Editing a minibinder against a Leptospira DUF4180 protein

The target is a DUF4180 domain-containing protein from Leptospira, possibly just one domain of it.

Target sequence: MKEIKTESGTLAFFNEDDILLEDPNSFLEIVFSTSSETIVFSKSNFHEKFYELKSGFAGEILQKITNYKLRMIILGDFSGYESKSFKDFVYESNQNGKVIFISDLEAGLKLLK

Starting binder: SNLATEMMKSVAENIDAGNLEAARKTLHRLFKMVVRQLKTATGEEKARLDALQMEIMDKARYVLIRLKEQQ

A model of the two together, with the target as the first chain:
């Protein structure tokens, strides 16, 4: 994990190989370790079940984001997911501005609310 | 439980005394205890543990901010 200063505040930034998050409490361990309110992950930092909405993993993380007044950006290519429910979820999440799925960090920072 | 209550009291005392690293270590132990208990908790026990987890996380963020101010 690196802390990166930006004009939008300090980010807790993770590279692709830094961590694999397999459950919501592993995410909370990250929140425990930083005072940054914006956390940036790569797509590969989450176990694939995060992207399978029926697992409940994404829903639990989003609840923690709300509870602890955090914001998150997940950097990657999400065009390979063909499920309409997943596409709708990503669209709504990006519109809400607290959890952003996007390929470019600077663009993601502009979507944060 | 009585142990979690005593540990939270110790955290408050350490924060007041400026022993921020000790407070952070105790909060981390509390966090791991609650995570373990949540694996089997249901009903009112789960609700209590969820609320305790939120309190632990709020205090941990406060302590971390204060530790950064000392640097």
């Amino acid at each position: 994990m690196k802390e990166i200063k930006t004009e939008s505040g300090t980010l807790a930034f993770f590279n692709e190989d830094d961590i694999l998050l397999e459950d919501p409490n592993s995410f909370l361990e990250i929140v425990f370790s930083t005072s940054s309110e914006t956390i940036v992950f790569s797509k590969s930092n989450f176990h694939e079940k995060f992207y399978e909405l029926k697992s409940g993993f994404a829903g639990e993380i989003l609840q923690k984001i709300t509870n602890y007044k955090l914001r998150m950006i997940i950097l990657g290519d999400f065009s390979g997911y063909e499920s309409k429910s997943f596409k709708d979820f990503v669209y709504e999440s990006n519109q809400n501005g607290k959890v952003i799925f996007i390929s470019d960090l600077e663009a993601g920072l502009k979507l944060l609310k | 439980s009585n142990l979690a209550t005593e540990m939270m009291k110790s955290v408050a005392e350490n924060i007041d005394a400026g022993n921020l690293e000790a407070a952070r270590k105790t909060l981390h132990r509390l966090f791991k205890m609650v995570v373990r208990q949540l694996k089997t908790a249901t009903g009112e026990e789960k609700a209590r543990l969820d609320a305790l987890q939120m309190e632990i996380m709020d205090k941990a963020r406060y302590v971390l901010i204060r530790l950064k101010e000392q640097q």

All structures and outcomes here are computed rather than measured, so every verdict on binding is a prediction.

1. What does p.Ile56Thr do in the binder's third helix? Prediction: the design ranks about the same. Ile56 only grazes target Phe32, and the smaller, polar threonine has no lasting contact, so there is probably little to lose. Binder Lys32 gains a salt bridge to target Glu29, but the edit is not kept.

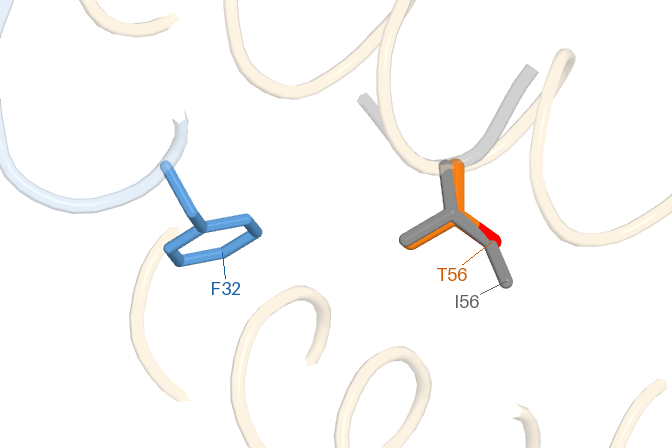
p.Ile56Thr beside target Phe32, with the old side chain gray, the new one orange and target residues blue. The close-ups each come from a single predicted structure, whose polar contacts are dashed; some don't hold up in repeat predictions, and the text doesn't count them.

2. How does p.Lys32Tyr fare in the second helix? Prediction: the ranking hardly moves. Lysine just brushes target Glu29, while tyrosine rests against it and forms a hydrogen bond. The extra contact brings no clear benefit, and Lys32 stays.

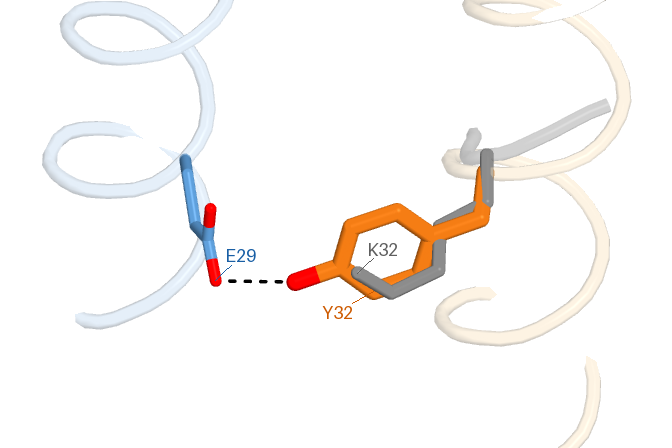
p.Lys32Tyr with target Glu29.

3. What happens with p.Phe31Asp, one position earlier? Prediction: it ranks far worse. The binder's phenylalanine lies against target Leu28, Glu29 and Phe32, whereas the aspartate variant cannot be placed reliably. A short, negative side chain is likely a poor match for two hydrophobic residues and another acid.

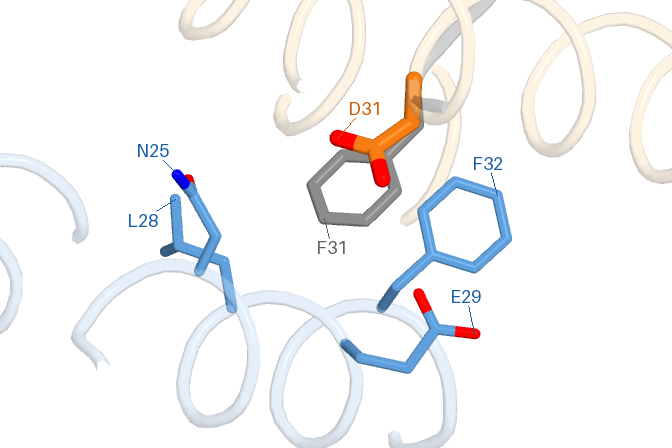
p.Phe31Asp laid onto the earlier pose, with target Asn25, Leu28, Glu29 and Phe32.

4. What about p.Lys32Arg? Prediction: it ranks level with the parent sequence. Arginine turns lysine's glancing contact with target Glu29 into a salt bridge. As with tyrosine, engaging this acid seems to add little, perhaps because water competes for it. The starting binder remains the parent sequence.

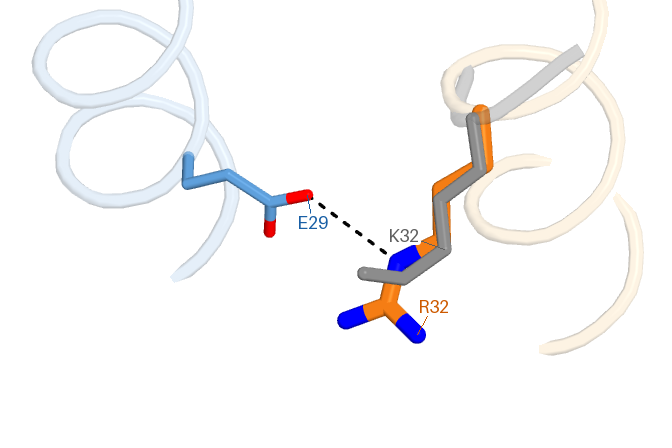
p.Lys32Arg with target Glu29.

5. How does the third helix respond to p.Ala60Gly? Prediction: the variant ranks better. Alanine's methyl group presses on target Phe32, which glycine scarcely reaches. Removing it might give the ring more room, but glycine usually destabilizes helices and the contacts alone do not explain the gain. Gly60 enters the parent sequence.

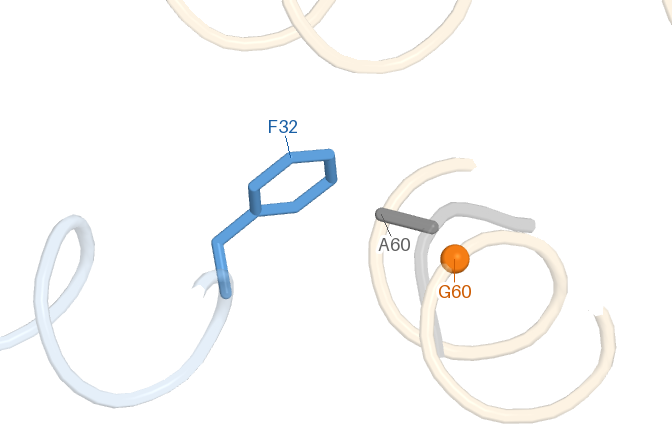
p.Ala60Gly with target Phe32.

6. What comes of pairing p.His28Tyr with p.Thr42Glu? Prediction: together they rank better. In the parent sequence, His28 leans on target Phe32; tyrosine keeps that contact, packs against target Glu29 and hydrogen-bonds to it. Binder Arg61 also gains packing and a hydrogen bond with target Val31. Loop position 42 has no persistent target contact either way, making tyrosine the likelier contributor, though neither edit is tested alone. Both carry forward.

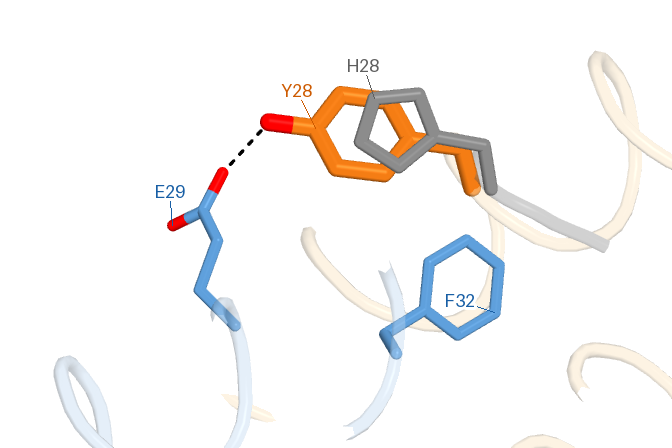
p.His28Tyr with target Glu29 and Phe32.

7. What is the effect of p.Phe31Gly? Prediction: the design ranks far worse. The ring's packing on target Leu28 and Glu29 dwindles to a faint touch on Leu28. Binder Arg61 also loses its hold on target Val31 and the Thr34 backbone, pairing with Glu37 instead. Alongside the aspartate result, this suggests that position 31 needs hydrophobic bulk.

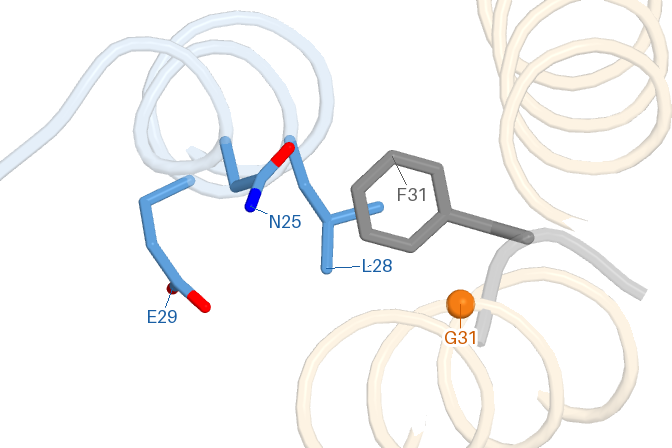
p.Phe31Gly with target Asn25, Leu28 and Glu29.

8. Where does p.Lys68Gln, late in the third helix, leave the design? Prediction: its rank is essentially unchanged. Neutral glutamine preserves lysine's hydrogen bond to target Ser35 but gives up the salt bridge to target Glu3. Binder Arg61 adds a bond to the Ser35 backbone. The charge at 68 appears dispensable, though the parent sequence retains it.

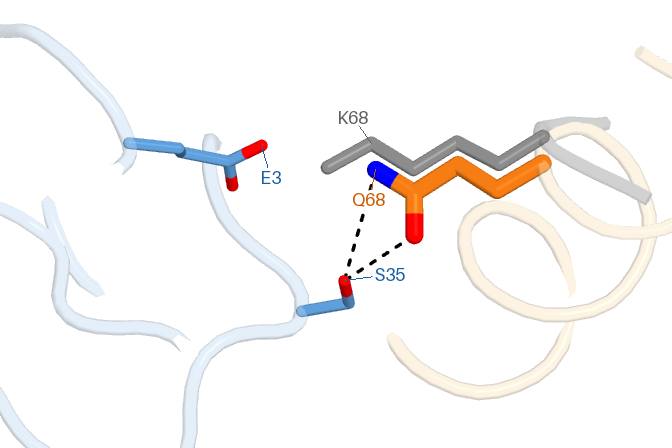
p.Lys68Gln with target Glu3 and Ser35.

9. How does p.Arg61Lys compare? Prediction: it ranks about even with the parent sequence. Arginine hydrogen-bonds to the target backbone at Val31, Thr34 and Ser36, and packs against Val31 and Ser35. Lysine keeps the Ser35 contact and forms a salt bridge with target Glu37. A long, positive side chain apparently has more than one way to engage this loop. Arg61 stays.

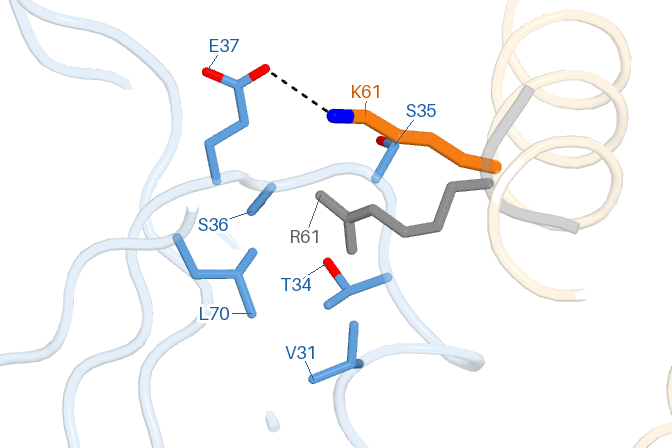
p.Arg61Lys with target Val31, Thr34, Ser35, Ser36, Glu37 and Leu70.

10. What follows from p.Arg24Thr plus p.Arg61Leu? Prediction: the pair ranks far worse, and the model finds no dependable binding arrangement. Arg24, in the second helix, only skims target Phe32 and Ser33. Arg61 supplies hydrogen bonds to the target backbone that leucine's side chain cannot make. That loss is a plausible cause, but the two edits cannot be separated.

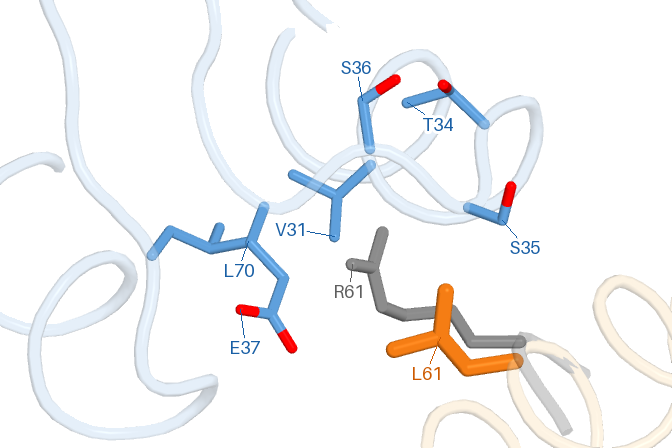
p.Arg61Leu laid onto the earlier pose, with target Val31, Thr34, Ser35, Ser36, Glu37 and Leu70.

11. How do p.Met54Ser and p.Leu64Gln fare in the third helix? Prediction: this combination ranks worse. Methionine sits against target Tyr68, which little serine hardly reaches. Leucine covers target Thr34 and Ser35, glutamine only Ser35. Hydrogen bonds from binder Arg61 to target Ser36 and binder Lys68 to target Ser35 also disappear. Reduced nonpolar packing at either position could be responsible.

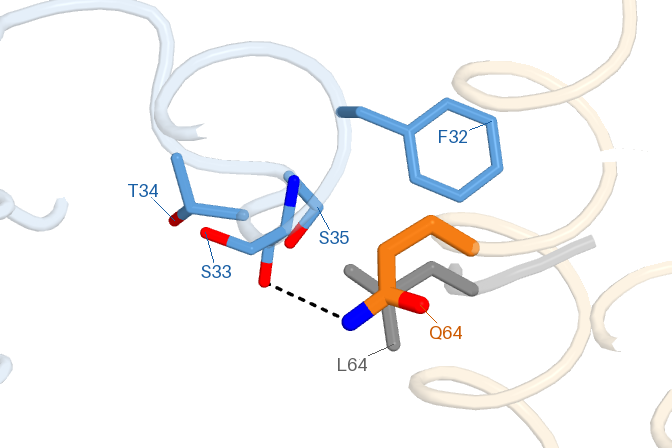
p.Leu64Gln with target Phe32, Ser33, Thr34 and Ser35.

12. And p.Met54Leu with p.Arg61His? Prediction: they rank far worse than the parent sequence. Leucine maintains methionine's contact with target Tyr68 and adds Asn67. Histidine touches target Ser35 and hydrogen-bonds to Glu37, but lacks arginine's backbone bonds. Tolerated lysine lacks those too, so histidine's shorter reach and mostly neutral ring may be what matters. An effect of Leu54 cannot be excluded.

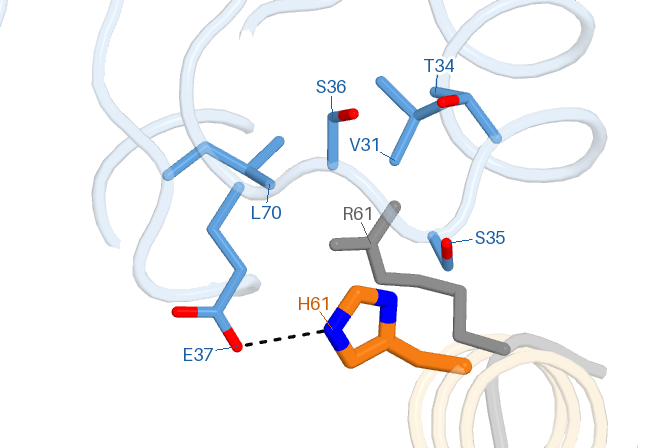
p.Arg61His with target Val31, Thr34, Ser35, Ser36, Glu37 and Leu70.

13. What do the neighboring edits p.Phe31His and p.Lys32Gln produce? Prediction: a design that ranks far worse and has no trustworthy pose. In the parent sequence, Phe31 rests on target Leu28 and Glu29, and Lys32 forms a salt bridge with Glu29. Given the earlier trials at both positions, the smaller, more polar ring at 31 is the main suspect, although glutamine may contribute.

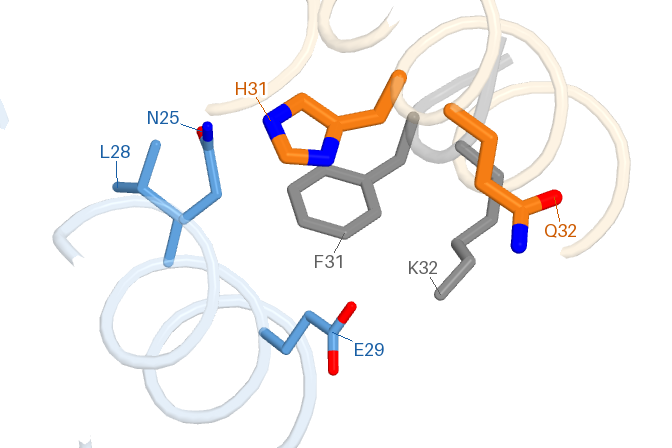
p.Phe31His and p.Lys32Gln with target Asn25, Leu28 and Glu29.

14. What happens with p.Leu27Val and p.Leu64Met, one in each contacting helix? Prediction: the variant ranks far worse. Valine still meets target Phe32, as leucine does, while methionine keeps target Ser35 but loses Thr34. Binder Arg61 stops packing on target Val31, and binder Lys68 loses its bond to Ser35, although new contacts appear with target Phe32 and Lys64. These modest changes do not readily explain so large a drop.

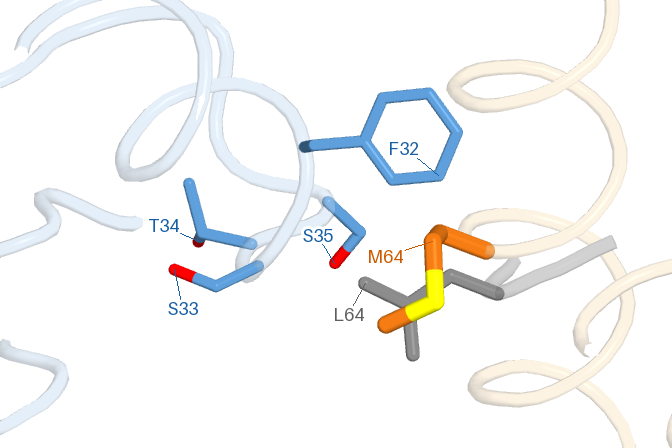
p.Leu64Met with target Phe32, Ser33, Thr34 and Ser35.

15. What does p.Met57Glu do in the middle of the third helix? Prediction: it ranks far better, and the binder shifts on the target. Methionine nestles among target Leu28, Val31, Phe32 and Tyr68. Glutamate keeps Leu28, forms a salt bridge with target Lys64 and hydrogen-bonds through its own backbone to Tyr68. Binder Glu21 now bonds to target Ser35, and binder Arg24 to the backbone of target Phe32 and Ser33. Meanwhile, binder Tyr28 loses its bond to Glu29 and binder Arg61 leaves Val31. The gain probably reflects the whole rearrangement as well as the charge pair. Glu57 joins the parent sequence.

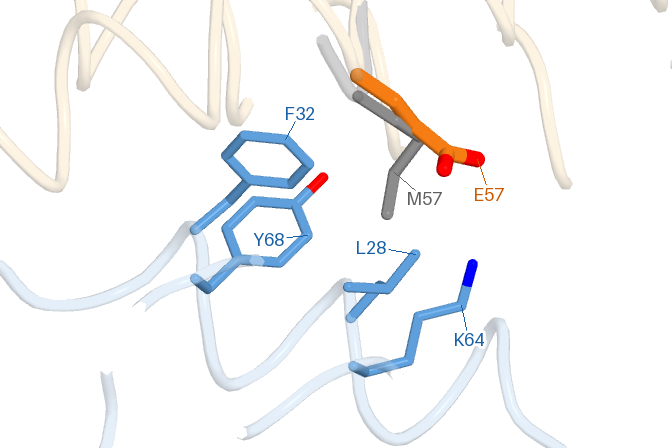
p.Met57Glu with the old binder laid onto the new pose, showing target Leu28, Phe32, Lys64 and Tyr68.

16. How does p.Lys68Trp fare in this pose? Prediction: it ranks much the same. Lysine lies against target Glu37 and Leu70. Tryptophan extends over target Ser35, Ser36 and Tyr68 as well and bonds to the Ser35 backbone, while binder Gln71 loses its own bond to that backbone. The larger footprint may simply trade one interaction for another, and Lys68 stays.

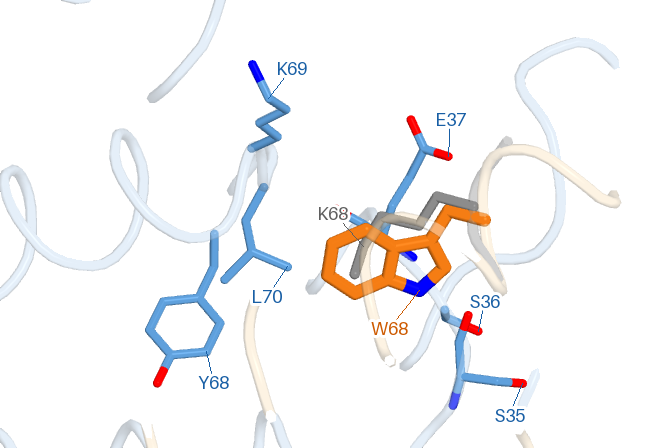
p.Lys68Trp with target Ser35, Ser36, Glu37, Tyr68, Lys69 and Leu70.

The best design carries p.His28Tyr, p.Thr42Glu, p.Met57Glu and p.Ala60Gly. It ranks far better than the starting binder, with a confidently predicted interface.

Final binder: SNLATEMMKSVAENIDAGNLEAARKTLYRLFKMVVRQLKTAEGEEKARLDALQMEIEDKGRYVLIRLKEQQ

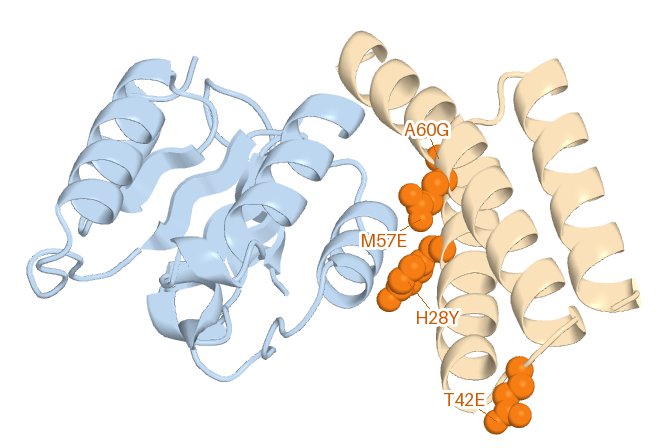
The final complex, with the target pale blue, the binder pale orange and side chains that differ from the start as orange spheres.

So what does this target want? The predictions favor hydrophobic cover over target Leu28, Val31 and Phe32. Binder Phe31 supplies a large nonpolar ring, while Leu27, Tyr28, Ile56 and Leu64 help enclose target Phe32. Glycine is preferred to alanine at binder position 60, and glutamate to methionine at 57, where it pairs with target Lys64. Polar side chains complete the modelled interface: binder Glu21, Arg24 and Gln71 bond along target residues 32 to 35, binder Gln53 meets target Asn25, and binder Arg36 pairs with target Glu29.

The predictions argue most clearly against small or polar residues at binder position 31. They also lean toward a long, positive side chain at 61 and leucine at 27 and 64, although that evidence comes mostly from paired edits, all before the pose shifts. Binder positions 32 and 68 tolerate varied side chains, and extra contacts there bring no clear predicted gain.